Q: What surface does this 76-residue minibinder cover on its target, a helix-turn-helix domain-containing protein from Streptomyces?

Target: MTNTTPPLPQYVTVDEIAAELRLSRMTVYRMIHNGVLPAARVGGRNFRVRTSDYDAYKAGLQEEAVARQTGATVHIPGQTAIVE

Starting binder: SDYERYAAAIDWREFRGMSEEAKRVVLAFMEFIINNPNATEDEADDFLDARVEGFSDEDKVHVYTLGGDMFIAKNQ

Predicted complex (target, then binder):
Amino acid sequence: MTNTTPPLPQYVTVDEIAAELRLSRMTVYRMIHNGVLPAARVGGRNFRVRTSDYDAYKAGLQEEAVARQTGATVHIPGQTAIVE
Amino acid sequence: SDYERYAAAIDWREFRGMSEEAKRVVLAFMEFIINNPNATEDEADDFLDARVEGFSDEDKVHVYTLGGDMFIAKNQ
Repeated sequence: MTNTTPPLPQYVTVDEIAAELRLSRMTVYRMIHNGVLPAARVGGRNFRVRTSDYDAYKAGLQEEAVARQTGATVHIPGQTAIVE
Repeated sequence: SDYERYAAAIDWREFRGMSEEAKRVVLAFMEFIINNPNATEDEADDFLDARVEGFSDEDKVHVYTLGGDMFIAKNQ
């Protein structure tokens, strides 16, 4: 929570996405590679994901979860061995 | 047989196009998961993080992608 609007980031980094979604960097990079998460490459800079594209990705997760109703990636209570 | 499983899980056309340094990291990762069958995703991720410092973003994408493919195959 900020009291002022910081300069809006035009993009988020892989590290920021991994931390926010609690995913490994392996997973985030695979999402970029597979086109699930649109990203641009900039010389001298890491991959950039536009904030709008990241927000759209997160919105899509919400709709997929509602539509599927399967919990295919859900941790089952009392079980810790299965992640995917 | 584990070696064959992990080798089959990666796209060798993508591997062949990587820098030599990135290829070495991918092969080292394959050995790591063979020797550490119970490694967590975080431990595997940390293994790669420690070895890709200074790589271009292109090489990092390839290393993490091929590593992730092998890690998924390990858990199947």

A: It covers a helical face where the target's M26, Y29 and H33 lie among the positively charged R25 and R30, and it extends to a strand bearing N46 and F47. The binder's fourth and fifth helices make most of the contacts. All structures and binding outcomes here are computed rather than measured.

Q: The first trial puts A44N/D69S into the binder. Is binding stronger or weaker?

A: Weaker, by prediction. Originally, A44 in the fourth helix grazes target M26, and D69 in the fifth forms a salt bridge with target R30. The variant cannot be placed reliably on the target, so its contacts are unknown. Losing the charge pair may matter, but neither mutation is isolated. The starting design remains the parent sequence, the best so far and the basis for the next trial.

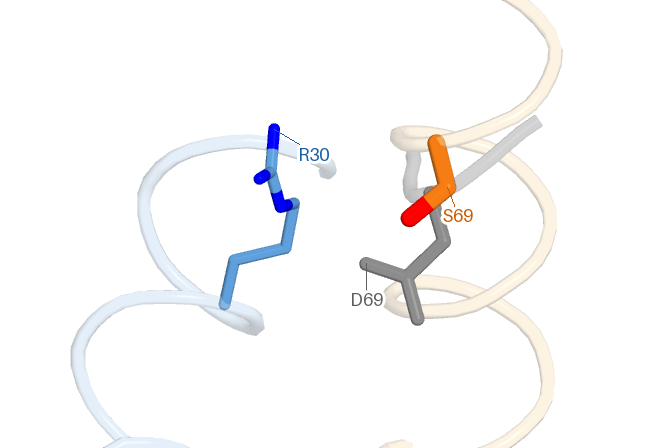
D69S beside target R30, with the old side chain gray, the new one orange and the target blue. Here and below, any dashes link polar atoms that lie close in one sampled model; the text counts only contacts that most of the models share.

Q: Which binds more strongly, L48F or the parent sequence?

A: Neither; they look equivalent in the predictions. L48 in the fourth helix rests against target M26. Phenylalanine finds no lasting contact, while binder E41 now meets M26, which may offset the loss. Leucine stays.

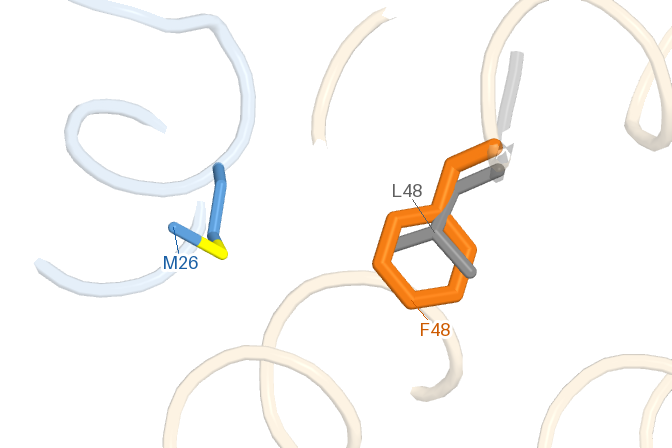
L48F with target M26.

Q: What does V61L do to affinity?

A: It raises the predicted affinity. V61 in the fifth helix sits against target Y29, H33 and F47. Leucine, one carbon larger, keeps those neighbors and also reaches target I32, so it probably fills this largely hydrophobic patch more completely. V61L joins the parent sequence.

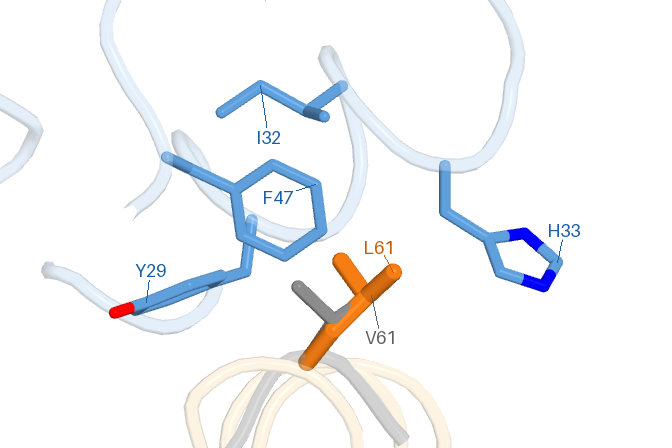
V61L among target Y29, I32, H33 and F47.

Q: Does Y64Q strengthen binding?

A: No, modelled binding stays about the same. Y64 in the fifth helix lies across target R25, M26 and Y29, whereas glutamine retains only Y29. The contacts do not explain why giving up the ring costs so little. The mutation is not kept.

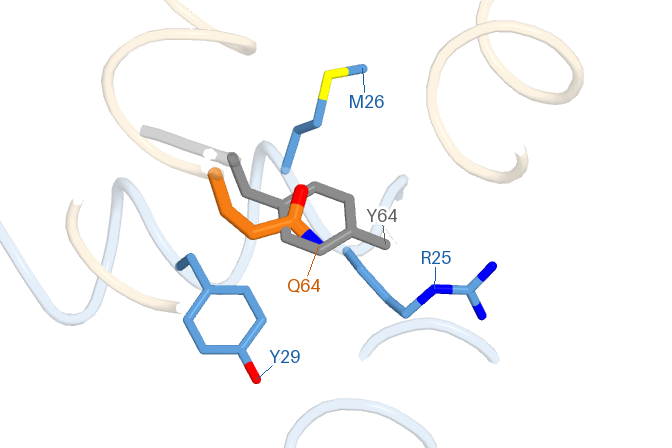
Y64Q with target R25, M26 and Y29.

Q: What is the binding outcome of L61M?

A: A predicted reduction. Methionine meets the same target residues as leucine, namely Y29, I32, H33 and F47, so no lost partner accounts for it. Perhaps branched leucine fits the patch better than a flexible, unbranched chain. L61 stays.

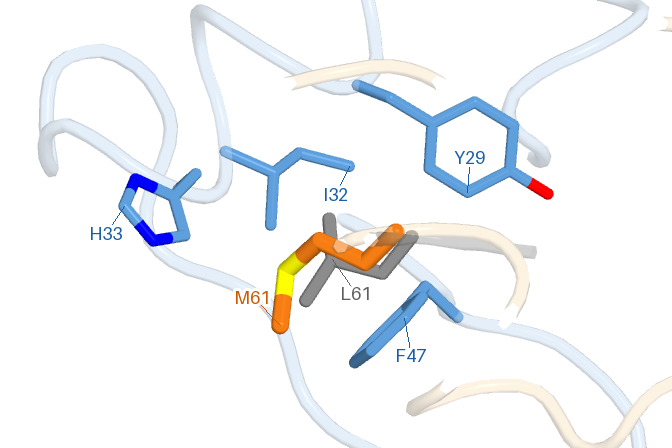
L61M among target Y29, I32, H33 and F47.

Q: Is the T65D variant stronger or weaker?

A: It is predicted to be weaker. T65 in the fifth helix touches target R30 and H33. Aspartate keeps both, adding a salt bridge to R30 and a hydrogen bond to H33. However, binder E14 stops packing against H33, and binder L48 leaves target M26. The new bonds may not repay those losses and the cost of stripping water from a charged group. T65 is retained.

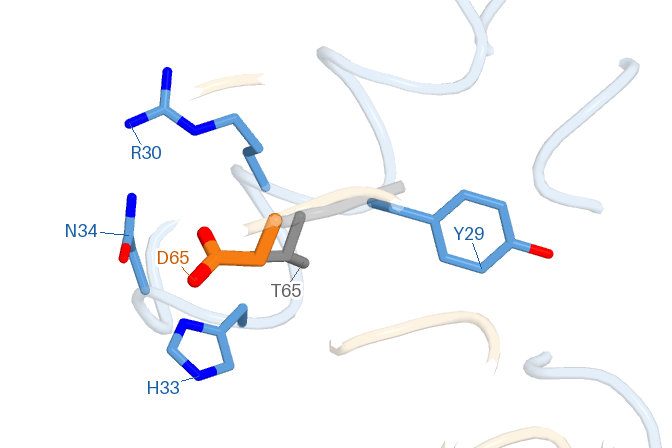
T65D with target Y29, R30, H33 and N34.

Q: How does D57A rank against the parent sequence?

A: The variant appears stronger in the predictions. D57 in the fifth helix lies against target R45, N46 and F47 and hydrogen bonds to the backbone of N46. Alanine gives up that bond but keeps those neighbors and adds target R41. A small, uncharged side chain probably settles against these strands more easily, despite the arginines nearby. D57A is carried forward.

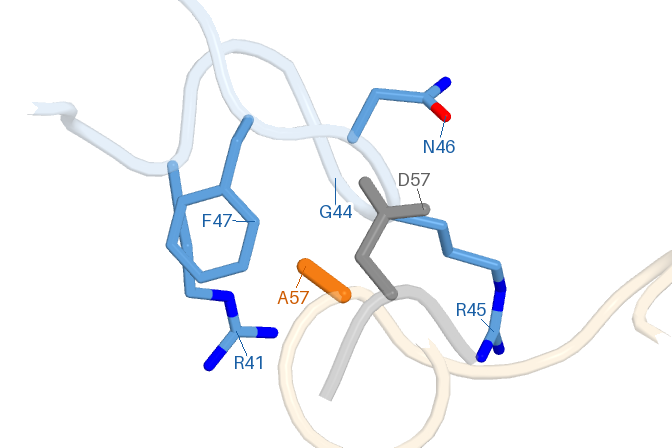
D57A with target R41, G44, R45, N46 and F47.

Q: How does G68H affect affinity?

A: Computed affinity holds steady. G68 in the fifth helix only brushes target M26 and R30, while histidine presses against both and T27. Binder K60 also gains target Y29. In exchange, binder D46 loses its salt bridge to target R25, and binder L48 and I72 lose target M26 and R30, respectively. The gains and losses plausibly cancel, and G68 stays.

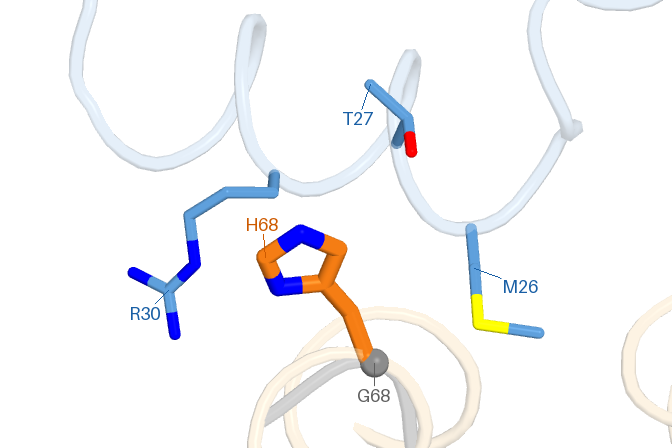
G68H with target M26, T27 and R30.

Q: Does S19P/D45N/L61M strengthen binding?

A: No, predicted binding gets far weaker. Binder position 19, in a loop, has no stable contact with the target either way. D45 in the fourth helix nestles against target S24, R25 and M26, accepting hydrogen bonds from the backbone of R25 and M26 and pairing with the charge of R25. Asparagine holds on to M26 alone, and binder D46, D49 and Y64 also lose contacts with R25.

M61 keeps leucine's neighbors, but that mutation is already unfavorable alone. The loosened grip around target R25 probably adds to the damage, though this trial cannot apportion it. None of these mutations is kept.

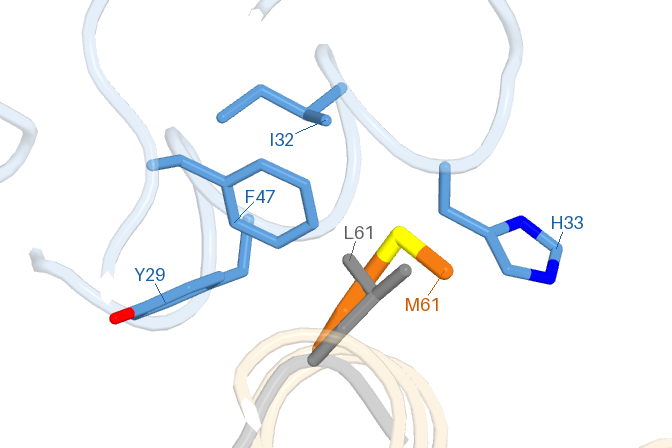
L61M beside target Y29, I32, H33 and F47.

Q: What is the outcome for L61Y?

A: A reduction in modelled binding. Tyrosine still touches target Y29, H33 and F47 and adds a hydrogen bond to H33, but it misses I32. Binder E14 also loses its hydrogen bond and packing with H33. The large, polar-tipped ring seems to suit the patch less well than leucine, which stays.

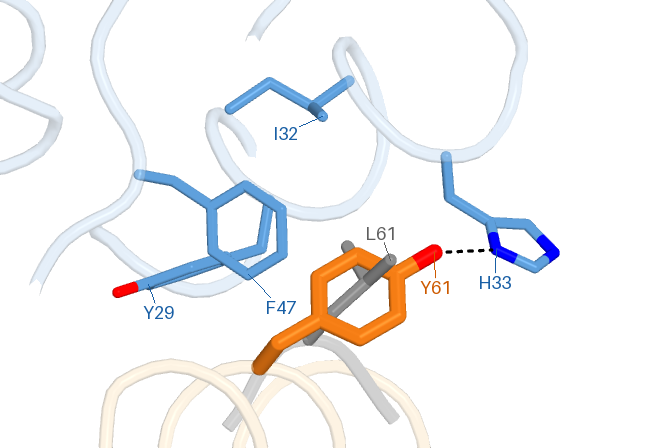
L61Y among target Y29, I32, H33 and F47.

Q: With D69P, is binding stronger or weaker?

A: Far weaker, by prediction. In the current parent sequence, D69 only skims target R30, and proline makes no persistent contact. Binder E14 and I72 also lose target H33 and R30, respectively. Proline lacks the backbone hydrogen that a helix needs, so distortion of the fifth helix is a likelier cause than the loss of aspartate's faint contact. D69 is retained.

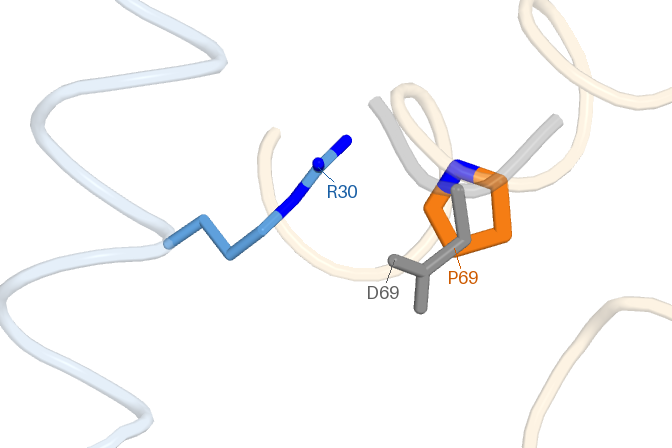
D69P beside target R30.

Q: Which binds more strongly, L48W/S56W/A57F or the parent sequence?

A: The parent sequence, by a wide predicted margin, so it stands. There, L48 leans on target M26, the loop residue S56 grazes target R45, and A57 fits against target R41, R45, N46 and F47. The variant has no dependable bound arrangement from which to read contacts. Crowding by the large rings is plausible, but no single mutation can be blamed.

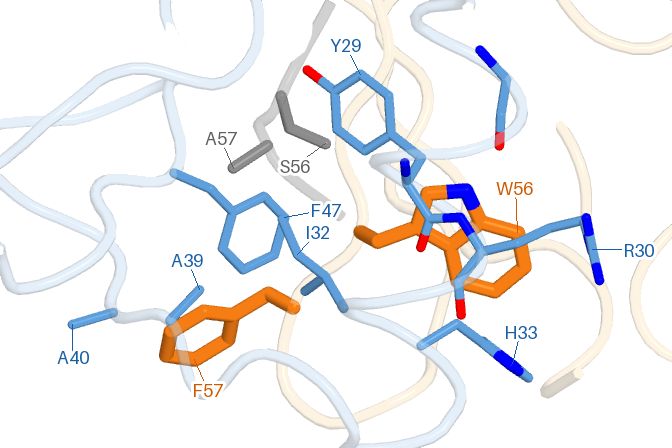
A57F and S56W, laid onto the earlier design's pose, with target M26, Y29, R30, I32, H33, A39, A40 and F47.

Q: What does E41D do to affinity?

A: Nothing meaningful is predicted. E41 in the fourth helix hydrogen bonds to target S24 and T27. The shorter aspartate still touches S24 but makes neither bond. Binder A44 gains target M26, while binder D45 loses its salt bridge to target R25. Those polar links may be dispensable, or the new packing may compensate. The parent sequence is unchanged.

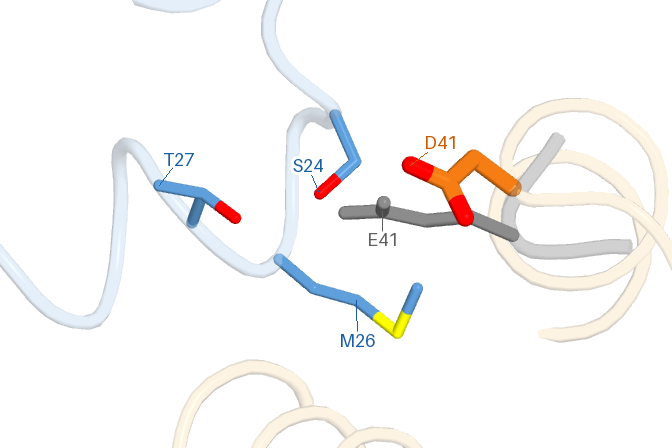
E41D with target S24, M26 and T27.

Q: Does H62L/T65V strengthen binding?

A: Yes, it is expected to. Both positions are in the fifth helix. Residue 62 has only a glancing contact with target H33, before and after. T65 now touches only H33, and valine, similar in shape but with a methyl replacing the hydroxyl, adds target Y29. Binder E58 gains target R41, while binder E14 and I72 stop packing against target H33 and R30, respectively.

A less polar surface probably suits the target's rings here, although neither mutation can take the credit alone. Both enter the parent sequence.

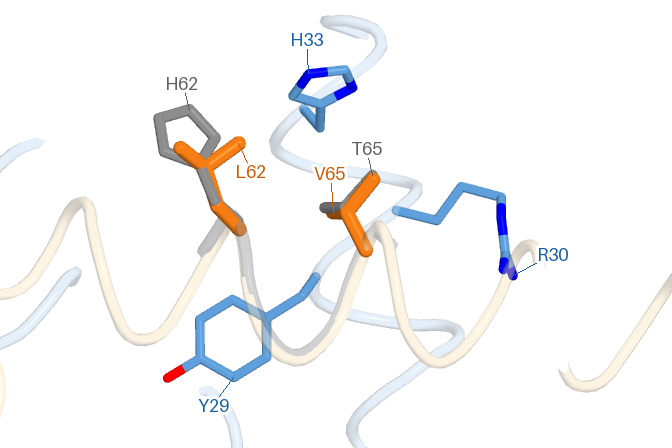
T65V and H62L with target Y29, R30 and H33.

Q: What is the binding outcome of Y64Q on this parent sequence?

A: A predicted reduction. As before, glutamine keeps target Y29 and loses R25 and M26. A backbone hydrogen bond also appears between binder A57 and target G44. The same mutation is neutral before D57A and H62L/T65V are added, so the ring's value seems to depend on its surroundings, in a way the contacts leave unexplained. Y64 stays.

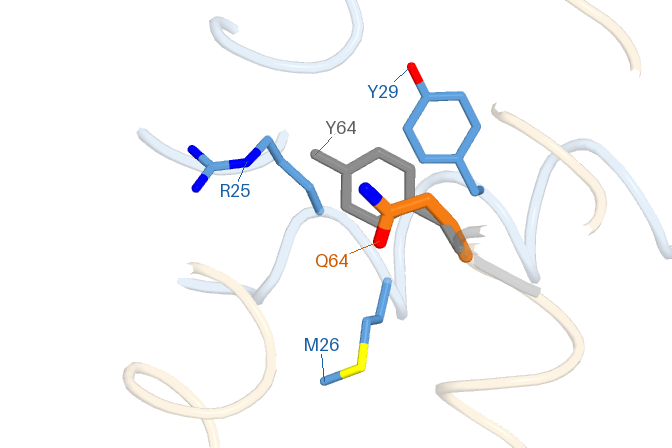
Y64Q beside target R25, M26 and Y29.

Q: Is the D45R variant stronger or weaker?

A: Its computed binding is far weaker. Aspartate's hydrogen bonds to the backbone of target R25 and M26 disappear, along with its salt bridge, and arginine merely brushes M26. Binder E41, D46 and F71 also lose links to target T27, R25 and M26, respectively, although binder A57 gains the bond to target G44.

Exposed backbone NH groups at the start of a helix favor a short, negative side chain. Arginine cannot serve that role and probably repels target R25 as well. D45 is retained.

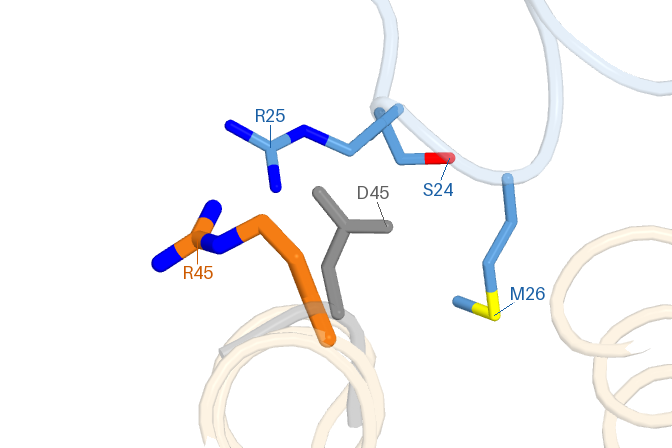
D45R with target S24, R25 and M26.

Q: How does E41A/G54E/G67A rank against the parent sequence?

A: The variant is predicted to bind more strongly. A41 gives up glutamate's hydrogen bonds to target S24 and T27, lightly touching S24, M26 and the target's tail at I82, V83 and E84. In a binder loop, G54 has a backbone hydrogen bond to target R45, which E54 replaces with a salt bridge. Position 67 in the fifth helix grazes target M26 either way, though alanine generally steadies a helix better than glycine.

Elsewhere, binder A44 gains target M26 and binder A57 bonds to the backbone of target G44. Binder D45 loses its salt bridge to target R25, and binder E58 loses target R41. The new charge pair and a firmer helix may both help, but their effects are not separated. All three mutations are kept.

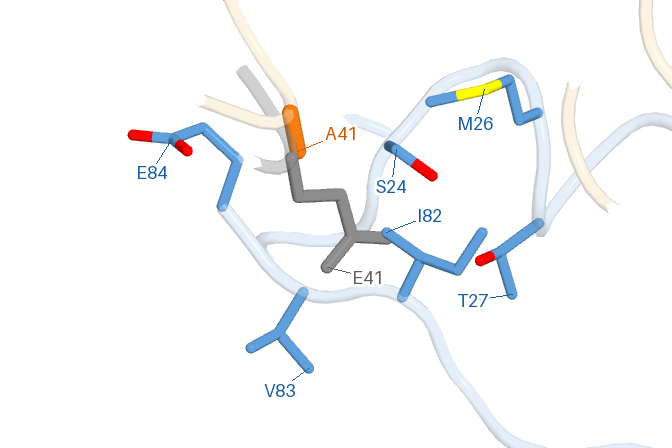
E41A with target S24, M26, T27, I82, V83 and E84.

Q: Which design is best overall?

A: The one carrying E41A/G54E/D57A/V61L/H62L/T65V/G67A. It is predicted to bind far better than the start, and its interface is modelled with confidence.

Final binder: SDYERYAAAIDWREFRGMSEEAKRVVLAFMEFIINNPNATADEADDFLDARVEEFSAEDKLLVYVLAGDMFIAKNQ

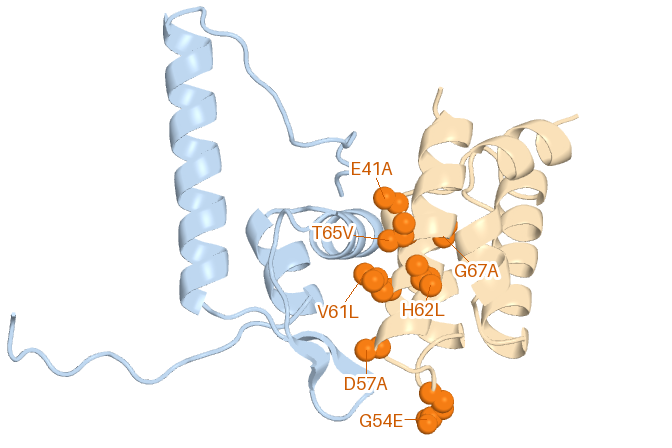
The final complex, with the target pale blue, the binder pale orange and side chains that differ from the start as orange spheres.

Q: What does this target want from a binder?

A: The predictions favor aspartate at binder position 45, bonding to the backbone of target R25 and M26, with binder D46 and D49 pairing with that arginine. They favor leucine at 61 over valine, methionine or tyrosine against target Y29, I32, H33 and F47, and small, neutral alanine over aspartate at 57 against the strands. In the improved binder, they also prefer Y64 spanning target R25, M26 and Y29.

Nonpolar L62 and V65 near target H33 are favored as a pair. E54 opposite target R45 is supported only together with A41 and A67.

The predictions argue against a positive charge at binder position 45, aspartate at 65, proline at 69, the A44N/D69S pair, and large rings placed together at 48, 56 and 57. Overall, they favor acidic side chains facing the target's outlying arginines, with closely fitting, mostly nonpolar ones in between.